The target is the ribonuclease VapC from the Terrabacteria group.

Target sequence: MKGLLDTSVFVAREQERPLGALPEDNAVSVITVGELRLGVLMSDDPDDRARRLATVTDVEREFEVIPIDERVVREFARLVAAARRAGRRPATTDALIAATAAAHGLTIYTQNAGFRLFASIDVVIV

Starting nanobody, numbered sequentially along its chain: EVQLVESGGGLVQPGGSLRLSCVGSGRSLSTLINGWYRQAPGQEPEFLARIYLSGVLFYADSVKGRFTISRDLAKSTVYLQMDYLKPEDTAVYYCNAWWLKNDKEAWGQGTQVTVSS

The two are predicted to dock like this:
């Protein structure tokens, strides 16, 4: 089983919060890399900023980083359309991560229960 | 897998120094994030220091400026240099190896540090 880890997994470890079990093989979306880098730029504390930069640097070295391509974009449209018809307005970044999971047949591992909003996506809260 | 063995604990007077060593075997430490934690009786484990794959160091506020993490990859050894020790530093100290890709961890057995006059 291959997982797609979102930003919340890396934030949990930075904050020493507990995580549930992850599969042995995992990837990240390029969107998650972007969110981690945003966190670097938004940090006011120099030590915390250095830690966040170390985290994203290590993630880019160690994980397969999945880009947003045409297949992902088609899944994004499908998932957002279904959510909006159900009266929901998902965050664009979450929708792109969910679309990445759908396009690649991955299970999302996250602390963000909001991913359960997306139909037909396997989500494990960790 | 990686196995970790700490050493270097003992009795030291307040204001003294101590250097802990943690020898790893079974896997190169170069692919792992290393850290040090401590636990006093009846308390939750406390994070102290971490060295990331990139070599960036991070410290808990409680030990910043007094403790220094380092490692020697050729010797498969992680160190914790502890200076200006206080009685409240008394605890069992654990080294840790963390595999970022799947959040797996390996822990040593711990080494006792006692700071007392």
């Amino acid at each position: 089983m291959k997982g797609l880890l979102d930003t919340s997994v890396f934030v949990a470890r930075e904050q020493e919060r507990p995580l549930g079990a992850l599969p042995e093989d995992n990837a990240v979306s390029v969107i998650t890399v972007g969110e981690l880098r945003l966190g670097v730029l938004m940090s006011d504390d120099p030590d915390d900023r250095a830690r966040r930069l170390a985290t994203v640097t290590d993630v880019e070295r160690e994980f397969e980083v999945i880009p947003i391509d045409e297949r992902v974009v088609r899944e994004f449209a499908r998932l957002v359309a279904a959510a909006r018809r159900a009266g929901r307005r998902p965050a664009t970044t979450d929708a792109l991560i969910a679309a990445t999971a759908a396009a690649h047949g991955l299970t999302i591992y996250t602390q963000n229960a909001g991913f359960r909003l997306f139909a037909s996506i396997d989500v494990v809260i960790v | 897998e990686v196995q970790l063995v700490e050493s270097g604990g003992g009795l030291v007077q307040p204001g003294g120094s101590l250097r802990l060593s943690c020898v790893g075997s079974g896997r190169s430490l170069s692919t792992l994030i290393n850290g040090w934690y401590r636990q006093a009786p009846g308390q939750e484990p406390e994070f102290l220091a971490r060295i990331y794959l990139s070599g960036v160091l991070f410290y808990a506020d409680s030990v910043k400026g007094r403790f220094t993490i380092s490692r020697d990859l050729a010797k498969s050894t992680v160190y914790l240099q502890m200076d200006y020790l206080k009685p409240e530093d008394t605890a069992v100290y654990y080294c840790n190896a963390w595999w970022l890709k799947n959040d797996k961890e390996a822990w040593g057995q711990g080494t006792q540090v006692t700071v007392s006059s």

The structures and affinity changes described here are all predictions, with no measurements behind them.

The first mutant carries F58H in the binder's CDR2, where the phenylalanine lies against target D47 and R51. Predicted affinity is lower than for the starting design, which remains the reference. The histidine still meets R51 and hydrogen bonds to it, but leaves D47, and binder Y37 loses its packing against target E16. The new polar bond apparently does not repay the lost packing.

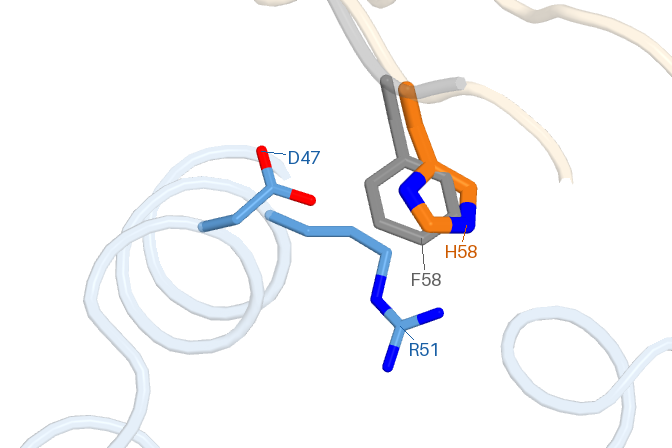
Binder replacement F58H beside target D47 and R51, with the old side chain in gray, the new one in orange and target residues in blue. Here and below, any dashes link polar atoms that lie close in one sampled model; the discussion ignores those that don't recur across predictions.

The next mutant combines Y52R, F58G and D103W. In the reference, binder Y52 rests on target R51, A54 and D58, and F58 on target D47 and R51. D103, in CDR3, touches target L22 and forms a salt bridge with target R13. Predicted affinity is far lower. The arginine pairs with D58 and hydrogen bonds to target T55, and the tryptophan spreads over a largely hydrophobic target patch that includes F10, L19 and L22. However, the glycine makes no lasting contact, and the backbone of binder L53 and S54 loses its hydrogen bonds to D58. A disturbed CDR2 may outweigh the gains, though no single replacement can be blamed.

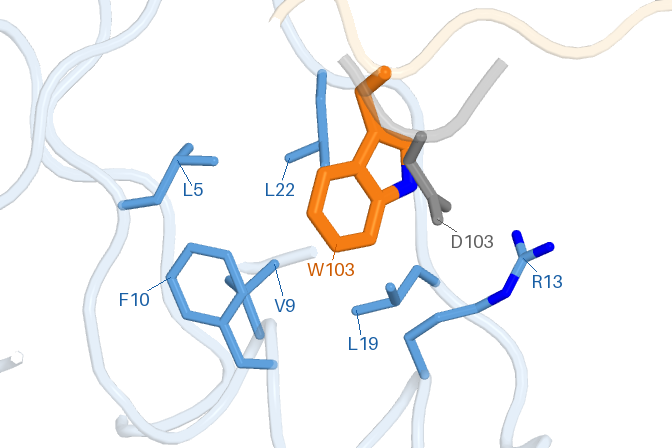
Binder replacement D103W with target L5, V9, F10, R13, L19 and L22.

Y52W alone enlarges the binder ring that sits on target R51, A54 and D58. The result is a much lower predicted affinity. Tryptophan keeps A54 and D58 but not R51, and binder Y37 again draws away from target E16. These modest changes hardly explain so large an effect, but the bulkier indole may fit poorly against this helix.

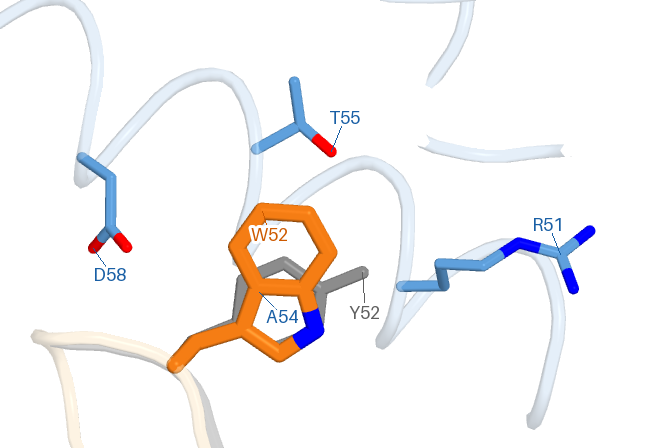
Binder replacement Y52W with target R51, A54, T55 and D58.

In CDR3, N102F replaces an asparagine that lies against target E24. This mutant has lower predicted affinity than the reference. The phenylalanine only grazes E24 and finds no other partner, which suggests that a small polar side chain is better company for the carboxylate.

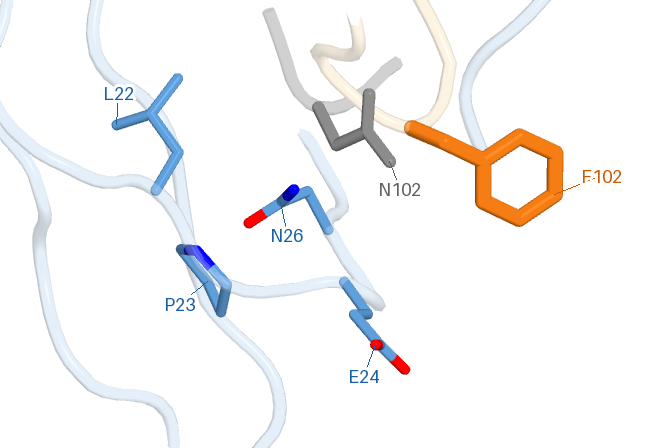
Binder replacement N102F near target L22, P23, E24 and N26.

Y52W is next paired with S54R. Binder Y52 covers target R51, A54 and D58, while S54 hydrogen bonds to D58 through its backbone. Predicted affinity falls far below that of the reference. The complex cannot be modelled reliably, so there are no new contacts to interpret. Since the tryptophan is costly by itself, the arginine's share is unknown.

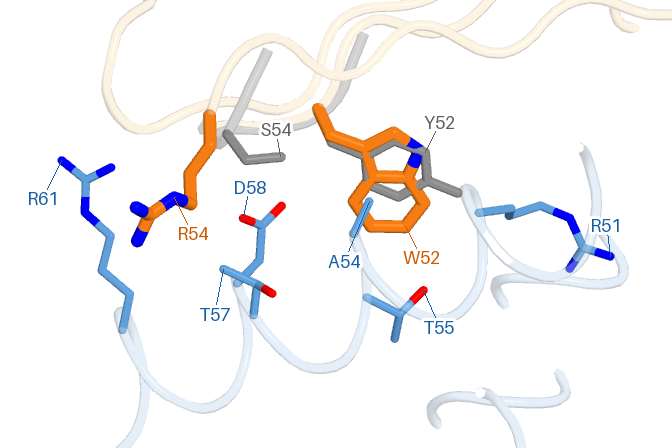
Binder replacements Y52W and S54R with target R51, A54, T55, T57, D58 and R61.

F58L puts an aliphatic side chain in place of the binder ring that touches target D47 and R51. Predicted affinity is lower. Leucine reaches only R51, and the binder's framework residues Y37 and F47 lose their hold on target E16. As with histidine, the loss extends beyond the replaced residue, so the phenyl ring may help to seat the neighboring framework.

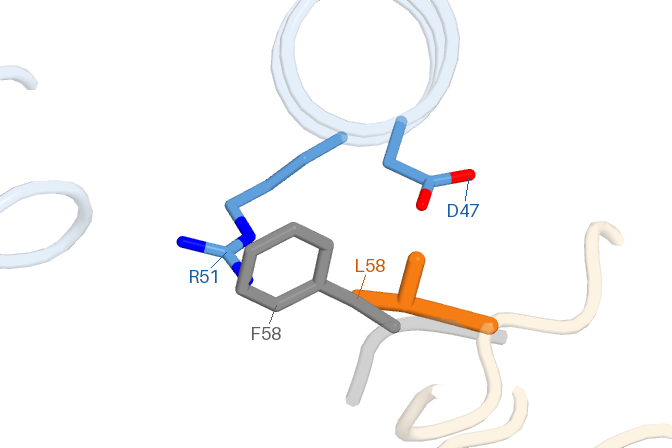
Binder replacement F58L beside target D47 and R51.

Another mutant brings together F58H, K101R and D103G. Binder F58 contacts target D47 and R51, while K101 lies against target E62 and makes a backbone hydrogen bond to target N26. Binder D103 touches target L22 and pairs with target R13. Predicted affinity is higher, and this mutant becomes the reference with all three replacements.

The arginine keeps the N26 bond, forms a salt bridge with E62 and hydrogen bonds to its backbone. The histidine bonds to R51, and the glycine only brushes L22. Although D103's salt bridge is gone, binder N96 now hydrogen bonds to R13, and binder L100 reaches E62. Because F58H alone is unfavorable, the gain probably comes from CDR3, through the arginine's grip on E62, the glycine's backbone freedom, or both.

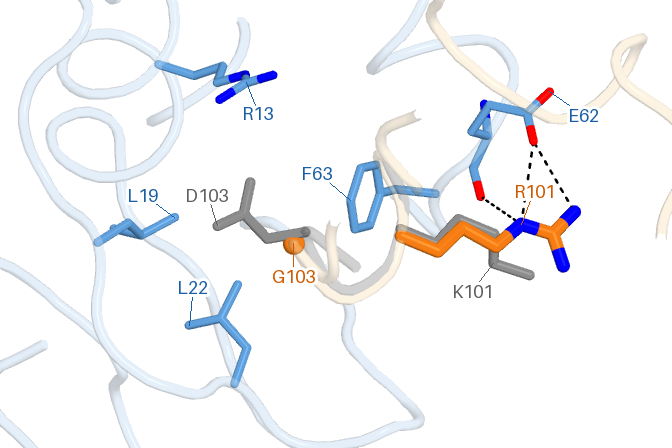
Binder replacements K101R and D103G with target R13, L19, L22, E62 and F63.

L53I and W98Y are then made together. Binder L53 lies against target D58 and E62, with its backbone bonded to D58, and W98 rests on target R13. The pair gives a higher predicted affinity, and both replacements pass into the reference. Isoleucine and tyrosine keep the same partners as their predecessors, so the contacts do not explain the gain. A better fit at either position is possible.

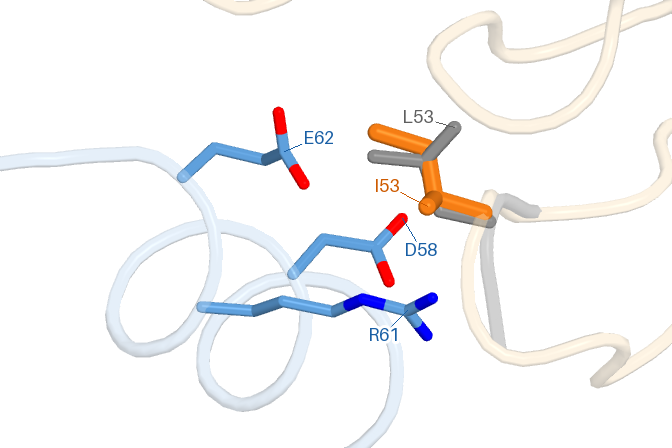
Binder replacement L53I with target D58, R61 and E62.

S54A removes the hydroxyl from a binder serine whose backbone hydrogen bonds to target D58. Predicted affinity is essentially unchanged, and the reference keeps its serine. Alanine makes the same backbone bond, which implies that the hydroxyl contributes little.

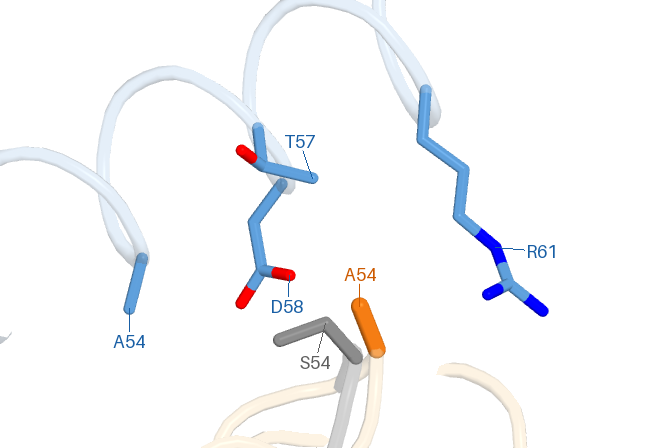
Binder replacement S54A near target A54, T57, D58 and R61.

Y52Q with S54G changes both the binder ring lying on target R51, A54 and D58 and the serine whose main chain bonds to D58. Here predicted affinity is lower. Glutamine touches A54 and hydrogen bonds to D58, and glycine preserves the backbone bond. Binder R101 still touches target E62 but loses the salt bridge. Loss of the ring's broad surface is a plausible cause, although glycine may also loosen the loop.

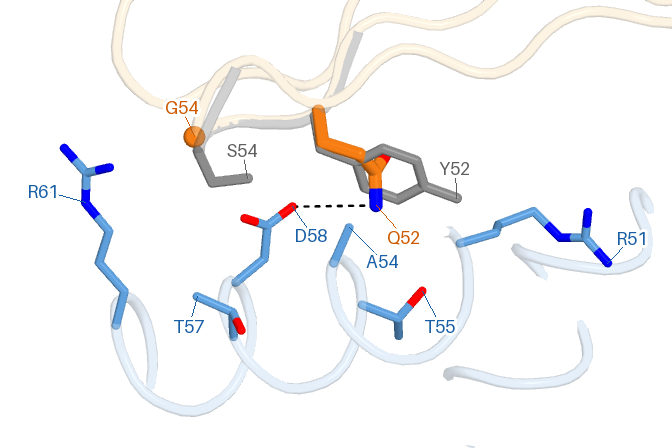
Binder replacements Y52Q and S54G with target R51, A54, T55, T57, D58 and R61.

Y52L and I53T alter adjacent binder residues, the tyrosine on target R51, A54 and D58 and the isoleucine on target D58 and E62. A far lower predicted affinity follows. Leucine touches only A54. Threonine hydrogen bonds to D58, but the isoleucine's packing and backbone bond are gone, as is the salt bridge from binder R101 to E62. Together the replacements seem to strip away the nonpolar contact around D58.

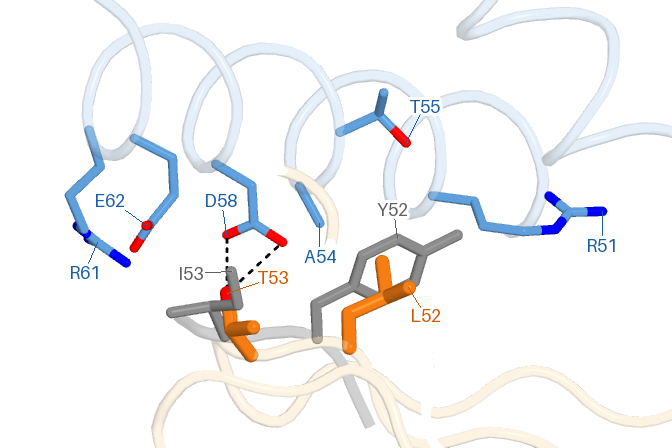
Binder replacements Y52L and I53T with target R51, A54, T55, D58, R61 and E62.

S54V introduces a branched side chain where the binder serine meets target D58 through its backbone. Predicted affinity stays about level, and the reference stands. Valine retains the bond and adds a contact with target T57, to no evident benefit. As with alanine, the main chain appears to do the work here.

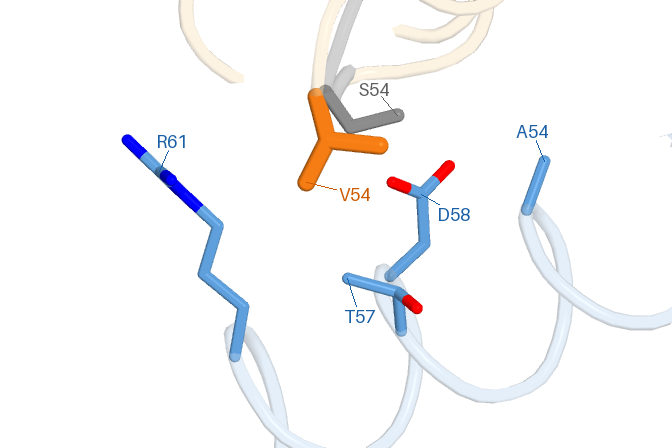
Binder replacement S54V near target A54, T57, D58 and R61.

I53H and R101F replace binder residues that both meet target E62. The isoleucine also contacts target D58, and the arginine's backbone bonds to target N26. Predicted affinity is much lower, and no dependable arrangement of the complex emerges. Changing both neighbors of E62 may unsettle this part of the interface, but their effects cannot be separated here.

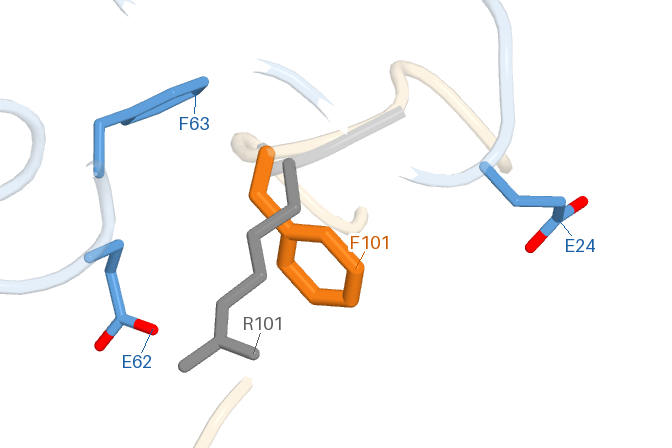
Binder replacement R101F with target E24, E62 and F63.

I53S alone puts a small polar residue where the binder isoleucine lies against target D58 and E62. It leaves predicted affinity far lower. Serine keeps the backbone bond to D58 and adds hydrogen bonds to D58 and target R61. Yet the packing at this position disappears, binder L100 leaves E62, and binder R101 loses its salt bridge. Nonpolar bulk against the carbon portions of the acidic side chains seems to be worth more than extra hydrogen bonds, for which water competes.

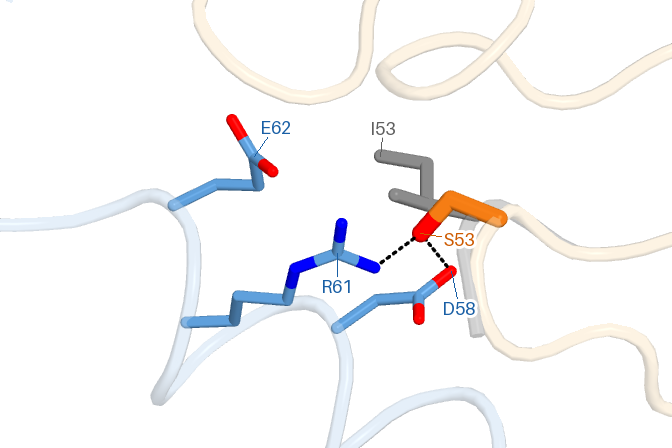
Binder replacement I53S with target D58, R61 and E62.

T31N, in CDR1, is combined with G103Y. Both binder residues make only glancing contact, T31 with target E62 and G103 with target L22. Predicted affinity comes out lower. The asparagine stays as marginal as the threonine, while the tyrosine covers target V9, F10, R13, L19 and L22. As with tryptophan at 103, filling this patch accompanies a loss. A large residue may strain the loop, although neither aromatic is tested alone.

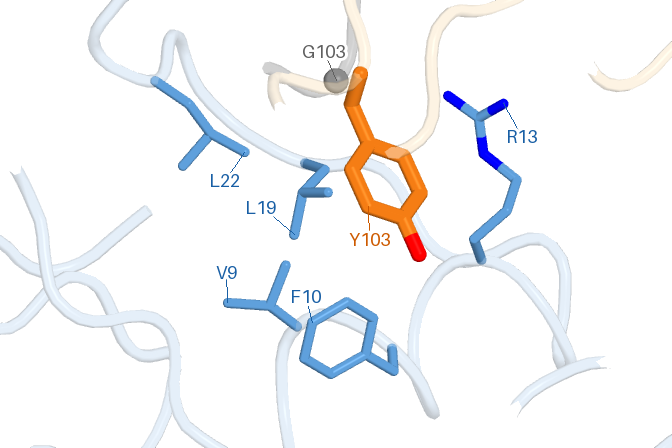
Binder replacement G103Y with target V9, F10, R13, L19 and L22.

R101F by itself removes the binder arginine that engages both the carboxylate and the backbone of target E62, and whose main chain bonds to target N26. Predicted affinity is far lower. Phenylalanine keeps the N26 bond and settles against target D25, N26 and F63, but neither it nor binder L100 contacts E62. These acidic surroundings probably favor a long, positively charged hydrogen bond donor over a hydrophobic ring.

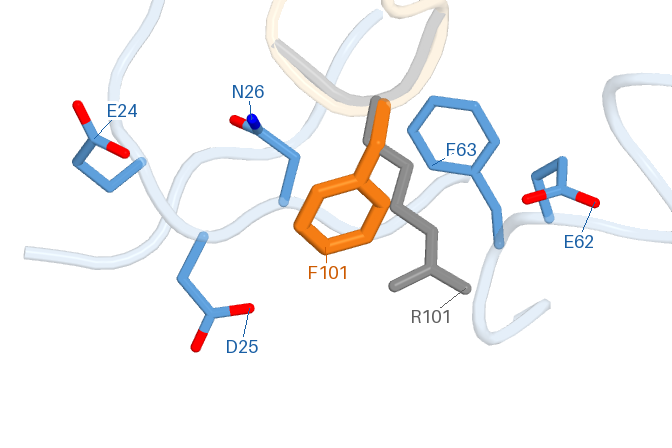
Binder replacement R101F with target E24, D25, N26, E62 and F63.

V56A shortens a CDR2 side chain that rests on target A54. Predicted affinity is higher, and the replacement joins the reference. Alanine scarcely reaches A54, binder Y52 gives up its contact with target R51, and binder R101 gains packing against target E62. The contacts offer no clear explanation, though less bulk may let the binder settle more comfortably on the helix.

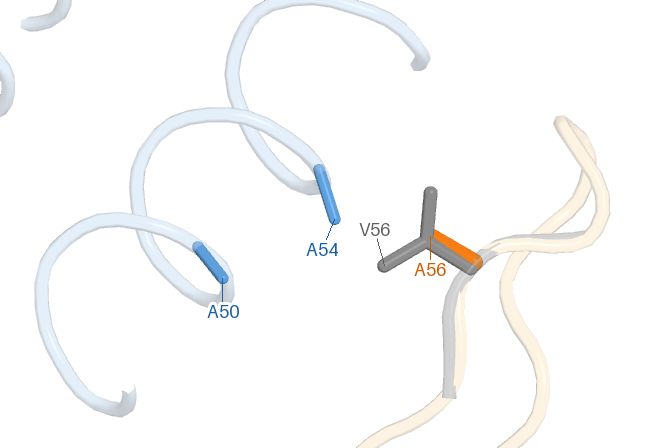
Binder replacement V56A near target A50 and A54.

This mutant is the best design overall. It carries L53I, V56A, F58H, W98Y, K101R and D103G, its interface is modelled with confidence, and its predicted affinity is far higher than that of the starting nanobody.

Final sequence: EVQLVESGGGLVQPGGSLRLSCVGSGRSLSTLINGWYRQAPGQEPEFLARIYISGALHYADSVKGRFTISRDLAKSTVYLQMDYLKPEDTAVYYCNAYWLRNGKEAWGQGTQVTVSS

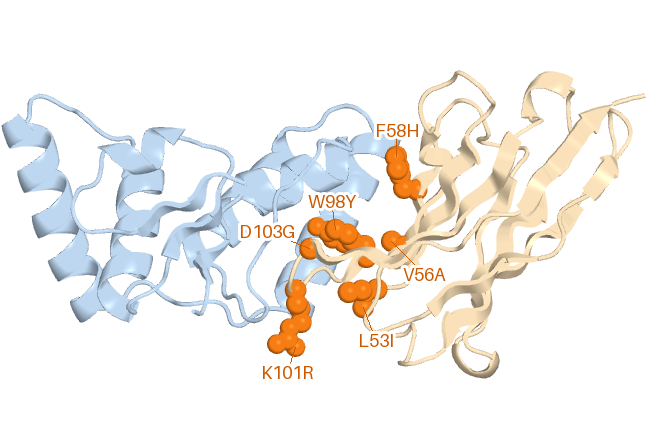
The whole final complex, with the target in pale blue, the binder in pale orange and the side chains that differ from the start as orange spheres.

Against this target, the predictions favor a CDR2 that fits closely along the helix bearing target A54, D58 and E62. That means tyrosine at binder position 52, a branched hydrophobic residue at 53, and backbone hydrogen bonds from 53 and 54 to target D58. Binder position 54 accepts serine, alanine or valine, and 56 does better with alanine than with valine. At binder position 58, single replacements favor phenylalanine over leucine or histidine, even though histidine is carried into the final design.

In CDR3, the predictions favor a positive side chain at 101 near target E62, and asparagine over phenylalanine at 102 beside target E24. Tyrosine at 98 and glycine at 103 belong to favorable combinations, without separate evidence for either. Other contacts in the final model come from residues that are never varied. Binder L100 lies among target F10, V59 and F63, and binder N96 and E105 engage target R13. In the framework, Y37, F47 and R50 surround target E16, and K64 pairs with target D47.

The changes to avoid in the binder, by these predictions, are tryptophan at 52, a small polar residue at 53 and phenylalanine at 101. With less certainty, they also include losing the ring at 52 and placing a large aromatic at 103. Added contacts alone are a poor guide on this surface, where the favored designs keep their packing and backbone bonds around target D58 and a positive charge beside target E62.